The target is a bacterial SCP2 domain-containing protein: METHMSDINECLKAANDFKDKMNDNLKVRKLLKRWNPLIHFDTRDSDIKLSFGMSGGMAVSVESGHVGNAELTVTFPTAKDLVDMFYGKLDPTPMYLSGDILVKGHQADVIKLDAITMIIWPEK

The starting binder is a nanobody (VHH): QVQLVESGGGVVQPGRSLRLSCAASGSGSILLSVGWYRQAPGKQRELVASIRAISGITNYADSVKGRFTISRDNSKNTMYLQMNSLKPEDTAVYYCYALYLISSPNGYITFRAYWGQGTQVTVSS

Structure prediction before any mutation:
């Protein structure tokens, strides 16, 4: 079994599920209507690269590879971490504390991305 | 630059309650989250509860859901952990933390955590 192929497919599925969930959320659309980033995601344990495009508070593209020039690049240790982030299952606090998540971009963009995951996958 | 001081720990019987406080002073860049970790003897430090600073969303370890409540009073720059229905398994040193997001000149973002010194909670039967 090729674990690498499964990891790519799981990350793409997770990214598209995140996109669909986000686009169904009116709070996200309202809060982020002027935020139009291109975001690159990648992993350190495998050669997974994704591009996630947003316009008007909506996710408009999910593409394999790093396309274009991203405003924000987020690197996770593993493919599982990236999948868990998209499903709101990742507890990022230990990883922030250890420096396992690497981020390039502006602080405000990181905060907006972090907020989206908490808004669309809430536990009230 | 940021100092955290815990209080409210102690020795209690099972089934009782305690309220921990964490007072913050000073300032950092952008606050991302605050919360509580605990460490029992011979165990790894584990996240107990957290609050996202901007969204206000809370997160709890499965072992404390329904029993513990984290809250924050921004006017006092203080957060609290209400611990109800305490069990011997909750015995640990409890540490508060504040996690900040800091930009560097090279465009990378780093995360900086400040920790309290810890307060002992002992639940004995």
């Amino acid at each position: 079994m090729e674990t690498h192929m499964s990891d790519i497919n799981e990350c793409l599925k997770a990214a598209n599920d995140f996109k669909d969930k986000m686009n169904d959320n009116l709070k996200v659309r309202k809060l982020l209507k002027r935020w139009n980033p291109l975001i690159h995601f990648d992993t350190r344990d495998s050669d997974i690269k994704l591009s996630f495009g947003m316009s008007g508070g909506m996710a408009v593209s999910v593409e394999s590879g790093h396309v274009g020039n991203a405003e924000l690049t987020v690197t996770f240790p593993t493919a599982k971490d990236l999948v868990d982030m998209f499903y709101g299952k990742l507890d990022p606090t230990p990883m922030y504390l250890s420096g396992d998540i690497l981020v390039k971009g502006h602080q405000a963009d990181v905060i907006k991305l972090d907020a989206i995951t908490m808004i669309i996958w809430p536990e009230k | 630059q940021v100092q955290l001081v815990e209080s409210g720990g102690g020795v209690v019987q099972p089934g009782r309650s305690l309220r921990l406080s964490c007072a913050a002073s000073g300032s950092g860049s952008i606050l991302l989250s605050v919360g509580w970790y605990r460490q029992a003897p011979g165990k790894q430090r584990e996240l107990v509860a957290s609050i996202r600073a901007i969204s206000g969303i809370t997160n709890y370890a499965d072992s404390v859901k329904g029993r513990f409540t984290i809250s924050r009073d921004n006017s006092k720059n203080t957060m609290y952990l209400q611990m109800n229905s305490l069990k011997p398994e909750d015995t640990a040193v409890y540490y508060c933390y504040a996690l900040y997001l800091i930009s560097s000149p090279n465009g990378y973002i780093t995360f900086r955590a400040y920790w309290g010194q810890g307060t002992q909670v002992t639940v004995s039967s």

The site on the target combines helical surface, including Tyr96, Leu97 and the stretch from Gln107 to Ile119, with a strand and loop running from Leu102 to His106. The nanobody meets it with all three binding loops (CDR1, CDR2 and CDR3) and some framework. Numbering is sequential along each chain and follows no antibody scheme. Nothing here is measured: structures and outcomes alike are computed. Each variant is made from the best design so far, called the incumbent.

## Ile102Leu

What happens when Ile102Leu moves a side-chain branch in CDR3? Predicted binding is about the same, and the starting design remains the incumbent. Isoleucine only grazes target Gln107, and the variant cannot be placed reliably enough to say what leucine touches.

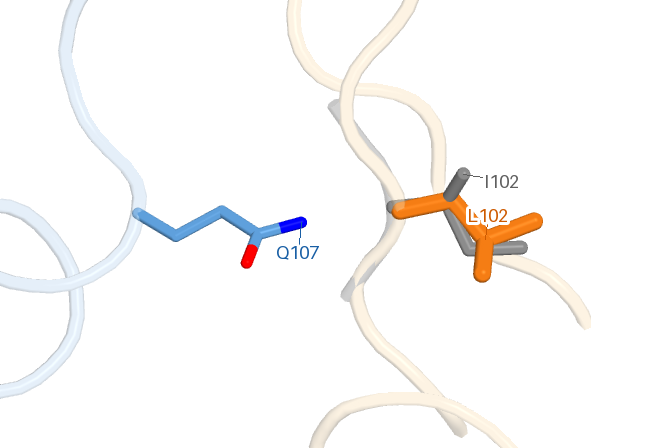
Ile102Leu beside target Gln107, with the old side chain gray, the new one orange and target residues blue. Only one of the repeated predictions is pictured each time, with dashes for its possible hydrogen bonds; a bond that most other predictions lack is treated as absent in the text.

## Tyr97His

Does a smaller framework ring, Tyr97His, make a difference? The modelled interaction gets much stronger, and this variant becomes the incumbent. Tyrosine rests against target Thr93, whereas histidine has no lasting target contact.

Elsewhere, binder Arg52 trades its contact with target Pro92 for a hydrogen bond to Thr93, and binder Leu32 and Ser55 reach target Asp114 and Ile119, respectively. Binder Tyr37 loses target Leu97, and binder Leu99 loses target Tyr96. Removing the larger ring may let the nanobody settle differently, with the benefit arising at other residues.

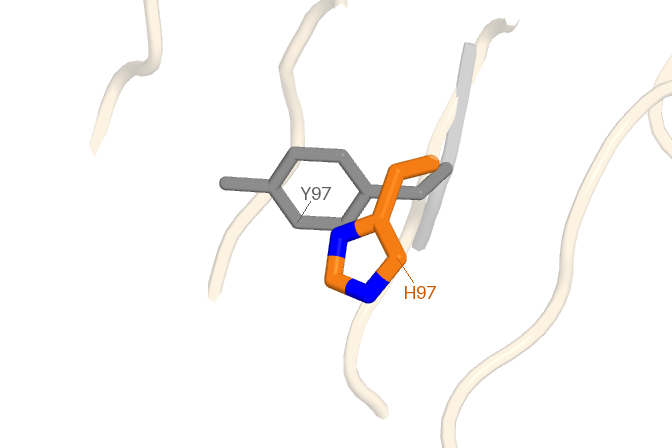
Tyr97His, with the old binder laid onto the new pose and no target residue near enough to draw.

## Ala113Phe

How does the added bulk of Ala113Phe in CDR3 fare? This variant is predicted to bind far more weakly and is dropped. Alanine's methyl group lies against target Leu97. A phenyl ring may be too large there, though without a reliable pose for the variant, crowding is only an inference.

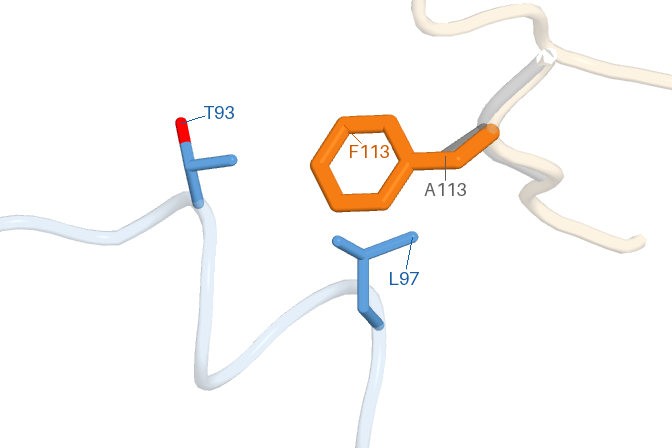
Ala113Phe laid onto the earlier design's pose, with target Thr93 and Leu97.

## Ile54Leu

Does shape matter in CDR2, where Ile54Leu keeps the same size? The edit is computed to be favorable and is carried forward. Leucine retains isoleucine's contacts with target Leu31, Ile111 and Ala115 and adds Lys112, while binder Leu32 gains target Ile111. Branching farther from the backbone probably suits this largely nonpolar patch, to which lysine can contribute its hydrocarbon stem.

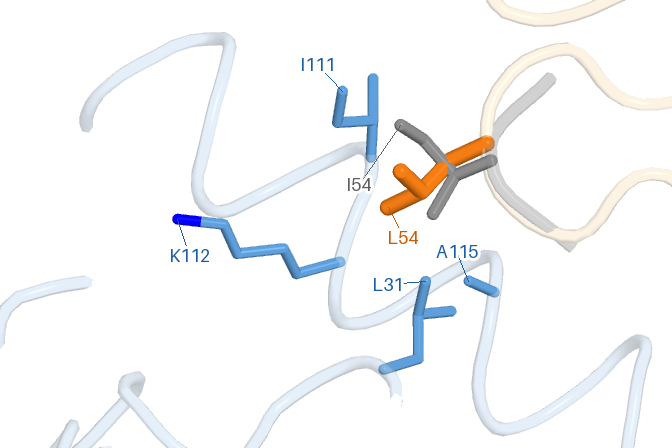
Ile54Leu among target Leu31, Ile111, Lys112 and Ala115.

## Leu99Ile

What of the opposite swap in CDR3, Leu99Ile? Tighter binding is predicted, so the edit joins the incumbent. Both side chains touch target Leu97, which alone explains little. Binder Phe111 now also reaches that leucine and binder Ile30 gains target Ala108, although binder Ile57 loses target Ile119. The gain may come from small adjustments across the interface.

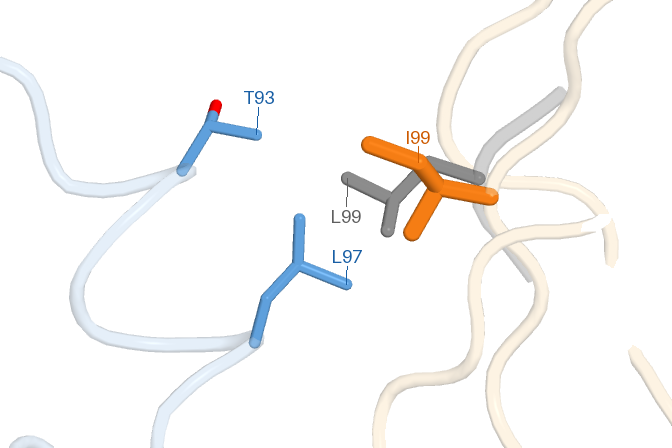
Leu99Ile with target Thr93 and Leu97.

## Leu32Phe

What does an aromatic ring do in CDR1, through Leu32Phe? The modelled interaction holds level, and leucine stays. Either residue lies against target Tyr96 and Asp114, so the ring finds no new partner. Binder Ile109 gains target Gly105, but binder Ser55 loses its backbone hydrogen bond to target Lys27, and binder Leu101 loses target Ile111.

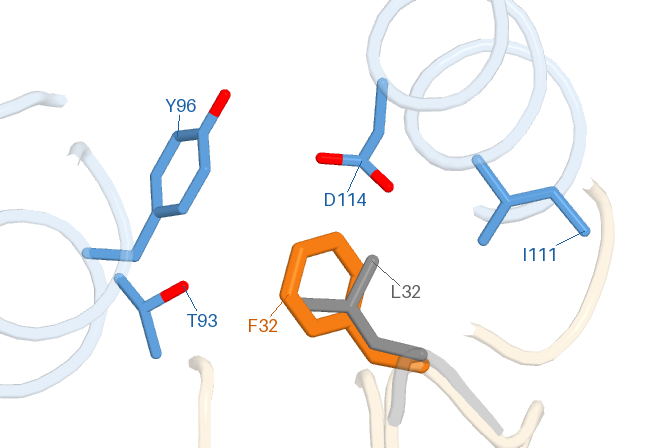
Leu32Phe with target Thr93, Tyr96, Ile111 and Asp114.

## Ser29Gly

What follows when Ser29Gly removes a CDR1 side chain? Computed binding hardly moves, and the incumbent stands. Serine and glycine both merely brush target Gln107, suggesting that the hydroxyl contributes little.

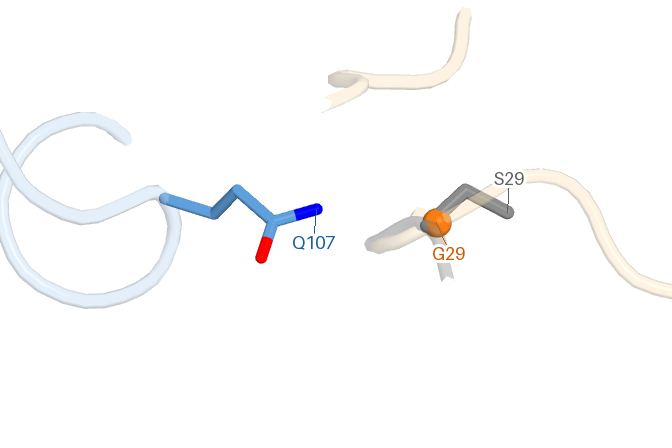
Ser29Gly near target Gln107.

## Ile57Thr

How does CDR2 respond to the smaller, more polar Ile57Thr? The edit is computed to be neutral and is not kept. Isoleucine sits against target Met118, while threonine only skims Met118 and Ile119. That nonpolar contact appears dispensable.

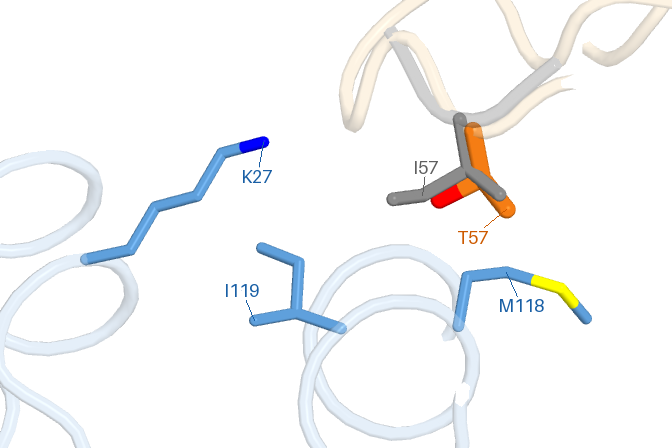
Ile57Thr with target Lys27, Met118 and Ile119.

## Thr110Gln

Does a longer polar side chain in CDR3, Thr110Gln, change anything? Predicted affinity stays much as it is, so threonine remains. Neither residue engages the target consistently, and a new contact between binder Tyr108 and target Leu102 brings no evident benefit.

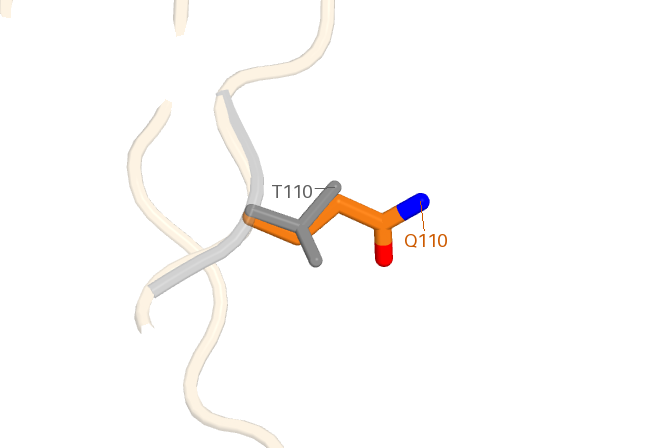
Thr110Gln, with no target residue close enough to draw.

## Ile30Val

What comes of shortening a CDR1 side chain with Ile30Val? The variant is predicted to bind about as well as the incumbent, which stays. Valine gives up target Ala108 but holds Gln107 and Ile111, so the alanine contact seems minor.

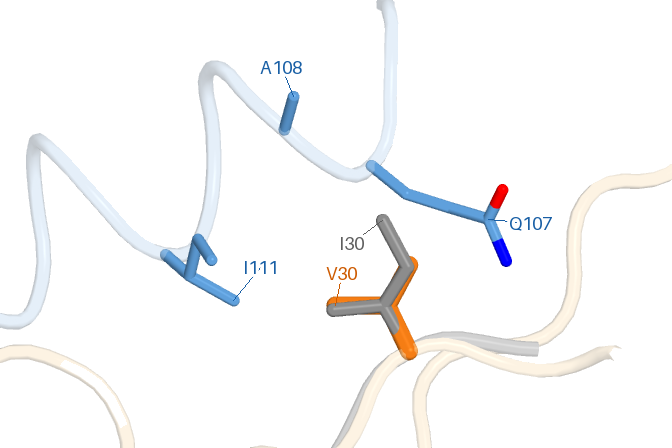
Ile30Val with target Gln107, Ala108 and Ile111.

## Ile30Leu

And if Ile30Leu reshapes that side chain instead? The modelled interaction is again essentially unchanged, and isoleucine is retained. Leucine has the same target partners as valine, Gln107 and Ile111. This position apparently accepts several aliphatic shapes.

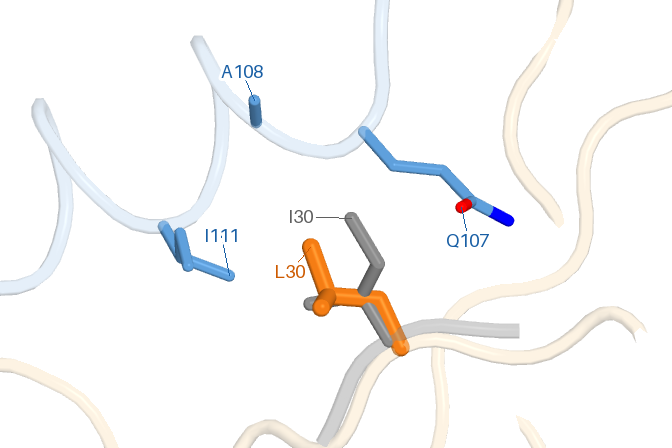
Ile30Leu with target Gln107, Ala108 and Ile111.

## Ser29Phe

How does a large ring fare in CDR1, with Ser29Phe? It makes no clear difference to predicted binding and is set aside. Like serine, phenylalanine scarcely reaches target Gln107, consistent with a position on the rim. Meanwhile binder Ile109 gains target Gly105, and binder Ile30 loses target Ala108.

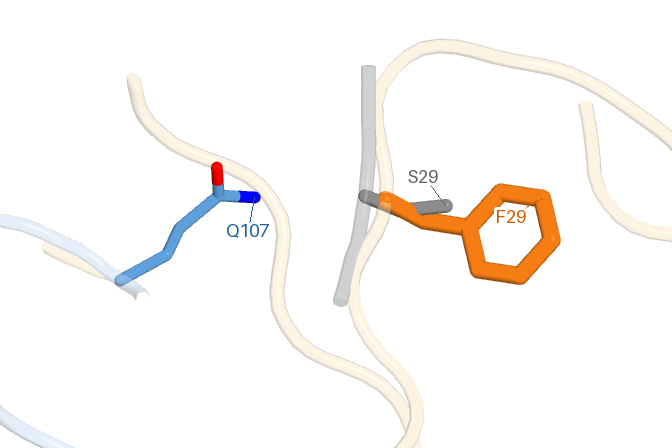
Ser29Phe near target Gln107.

## Asn106Glu

What does Asn106Glu do by adding a negative charge to CDR3? The computed effect is negligible, leaving the incumbent in place. Glutamate could in principle pair with target Lys104, but like asparagine it makes only glancing contact, and no salt bridge appears.

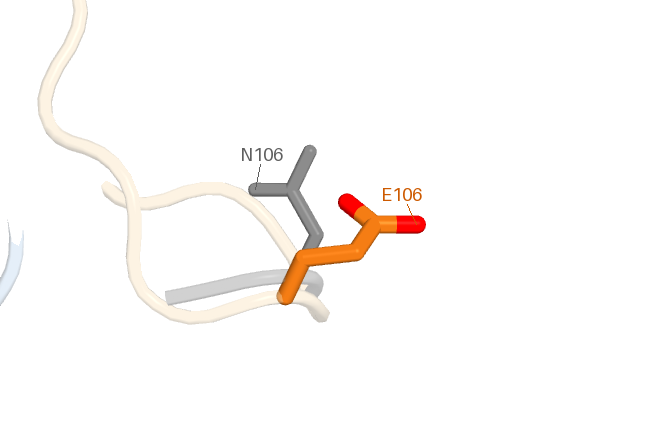
Asn106Glu, with no target residue within drawing range.

## Ala113Asp

What about a negative charge farther along CDR3, Ala113Asp? Binding is predicted to be comparable, and alanine stays. In this incumbent alanine only grazes target Leu97; aspartate makes fuller contact, and binder Ile57 regains target Ile119. Since aspartate is tolerated, size may have been phenylalanine's problem, though that edit was made on an earlier incumbent.

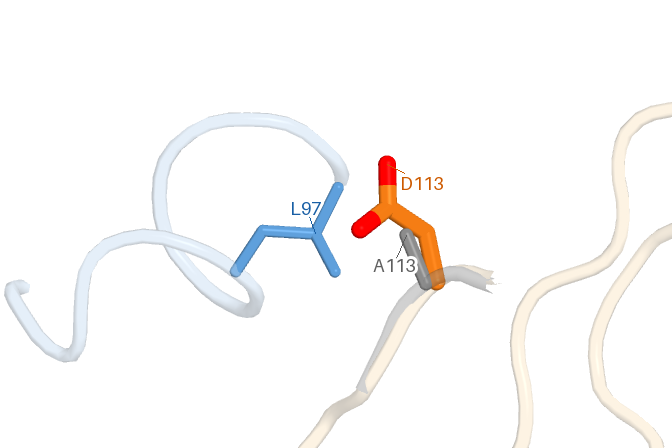
Ala113Asp beside target Leu97.

## Ile109Tyr

What results when Ile109Tyr puts a polar aromatic in CDR3? The modelled interaction gets much weaker, and the edit is rejected. Isoleucine nestles against target Val103 and Gln107, with a backbone-to-backbone hydrogen bond to Val103. Tyrosine keeps that bond, adds one to the backbone of target Gly105, and lies against Gly105, His106, Gln107 and Val110. Binder Tyr108 also gains target Leu102.

However, the packing against target Val103 is gone. Binder Leu101 loses its backbone hydrogen bond to target Gln107, and binder Ile30 and Leu32 lose target Ala108 and Tyr96, respectively. The ring may win its own contacts by displacing the rest of the interface.

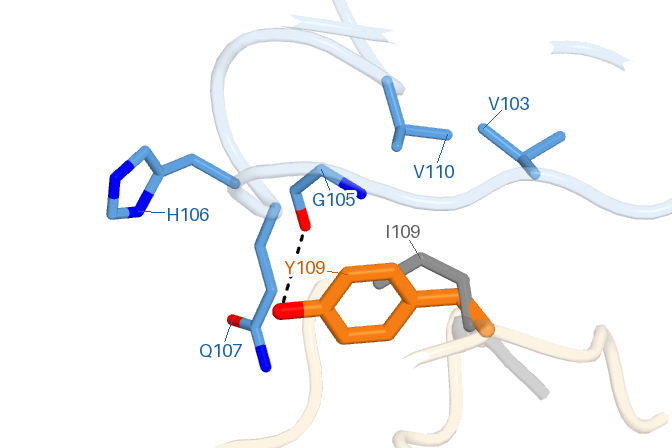
Ile109Tyr with target Val103, Gly105, His106, Gln107 and Val110.

## Ser103Pro

Does restricting the CDR3 backbone with Ser103Pro matter? Predicted binding is on a par with the incumbent's, so serine stays. Both residues rest against target Gln107, and the loop seems to accommodate proline. Binder Tyr108 picks up target Leu102 as binder Leu32 lets go of target Tyr96.

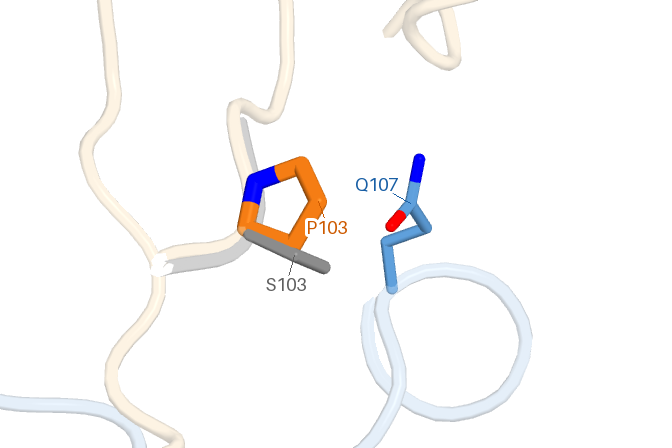
Ser103Pro beside target Gln107.

## Arg52Tyr

What happens when Arg52Tyr exchanges a CDR2 charge for a ring? The edit is computed to be unfavorable and is discarded. Arginine forms a salt bridge with target Asp114, hydrogen-bonds to Thr93 and leans on Met118; tyrosine keeps only the last. Binder Leu32 also loses target Tyr96. New contacts from binder Tyr108 and Ile109 to target Leu102 and Gly105 apparently cannot replace the polar bonds.

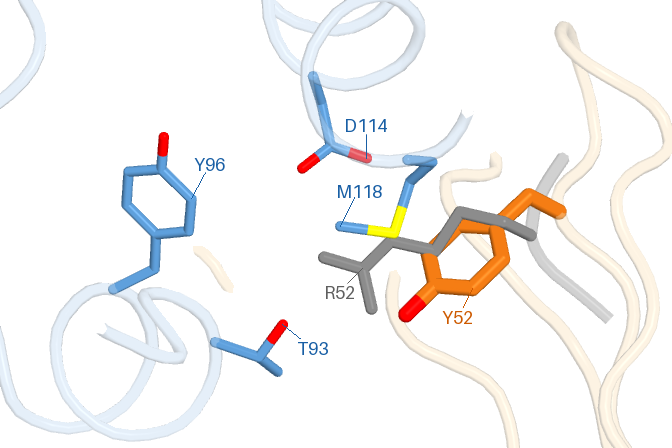
Arg52Tyr with target Thr93, Tyr96, Asp114 and Met118.

## Arg52Met

How does a flexible, uncharged chain do there, with Arg52Met? This variant is also predicted to bind more weakly, and arginine remains. Methionine touches target Met118 but lacks the bonds to Thr93 and Asp114. Again binder Leu32 loses target Tyr96 and binder Ile109 gains target Gly105. Two different shapes sharing these losses suggest that arginine's charged tip is what counts.

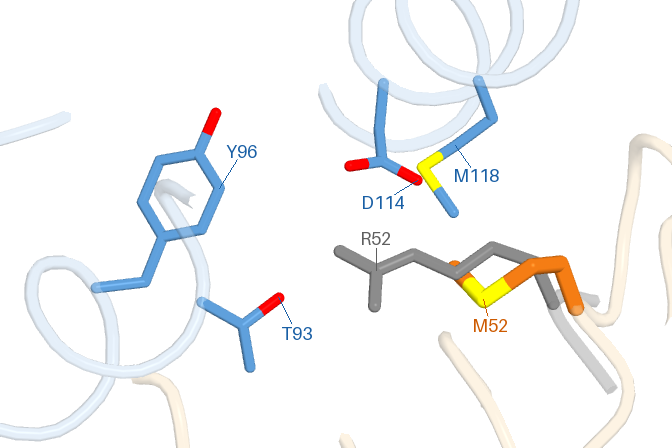
Arg52Met with target Thr93, Tyr96, Asp114 and Met118.

## What the target wants

The best design carries Ile54Leu, Tyr97His and Leu99Ile. It is predicted to bind far more tightly than the start, and its interface is modelled with confidence.

Its sequence is: QVQLVESGGGVVQPGRSLRLSCAASGSGSILLSVGWYRQAPGKQRELVASIRALSGITNYADSVKGRFTISRDNSKNTMYLQMNSLKPEDTAVYYCHAIYLISSPNGYITFRAYWGQGTQVTVSS

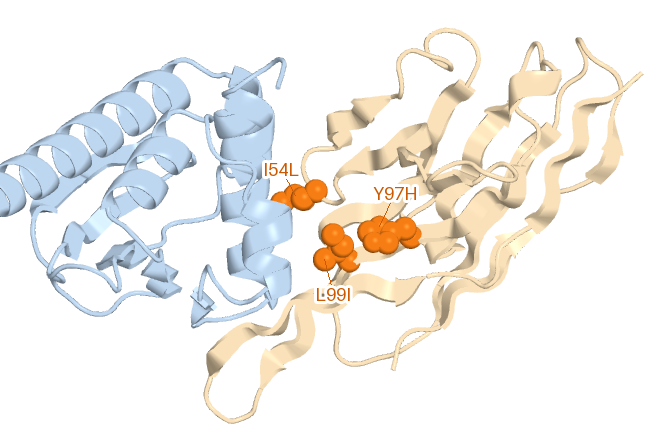
The whole final complex, with the target pale blue, the binder pale orange and the side chains changed by Ile54Leu, Tyr97His and Leu99Ile as orange spheres.

The predictions favor a binder that combines a charged anchor with closely fitted nonpolar side chains. Binder Arg52 supplies the anchor, bonding to target Asp114 and Thr93. Leucine at binder position 54 suits the patch around target Ile111 and Ala115, and isoleucine at 99 covers target Leu97 alongside binder Phe111. Binder Gly107 and Ile109 pair backbones with target Gly105 and Val103, with the compact isoleucine preferred to tyrosine. At binder position 97, histidine is favored over tyrosine even without a steady contact of its own.

Binder position 30 accepts each aliphatic residue tried, and positions 29, 32, 57, 102, 103, 106 and 110 appear indifferent to the edits made. What the predictions disfavor is a bulky aromatic at binder position 109 or 113, and giving up the charge and hydrogen bonding of binder Arg52.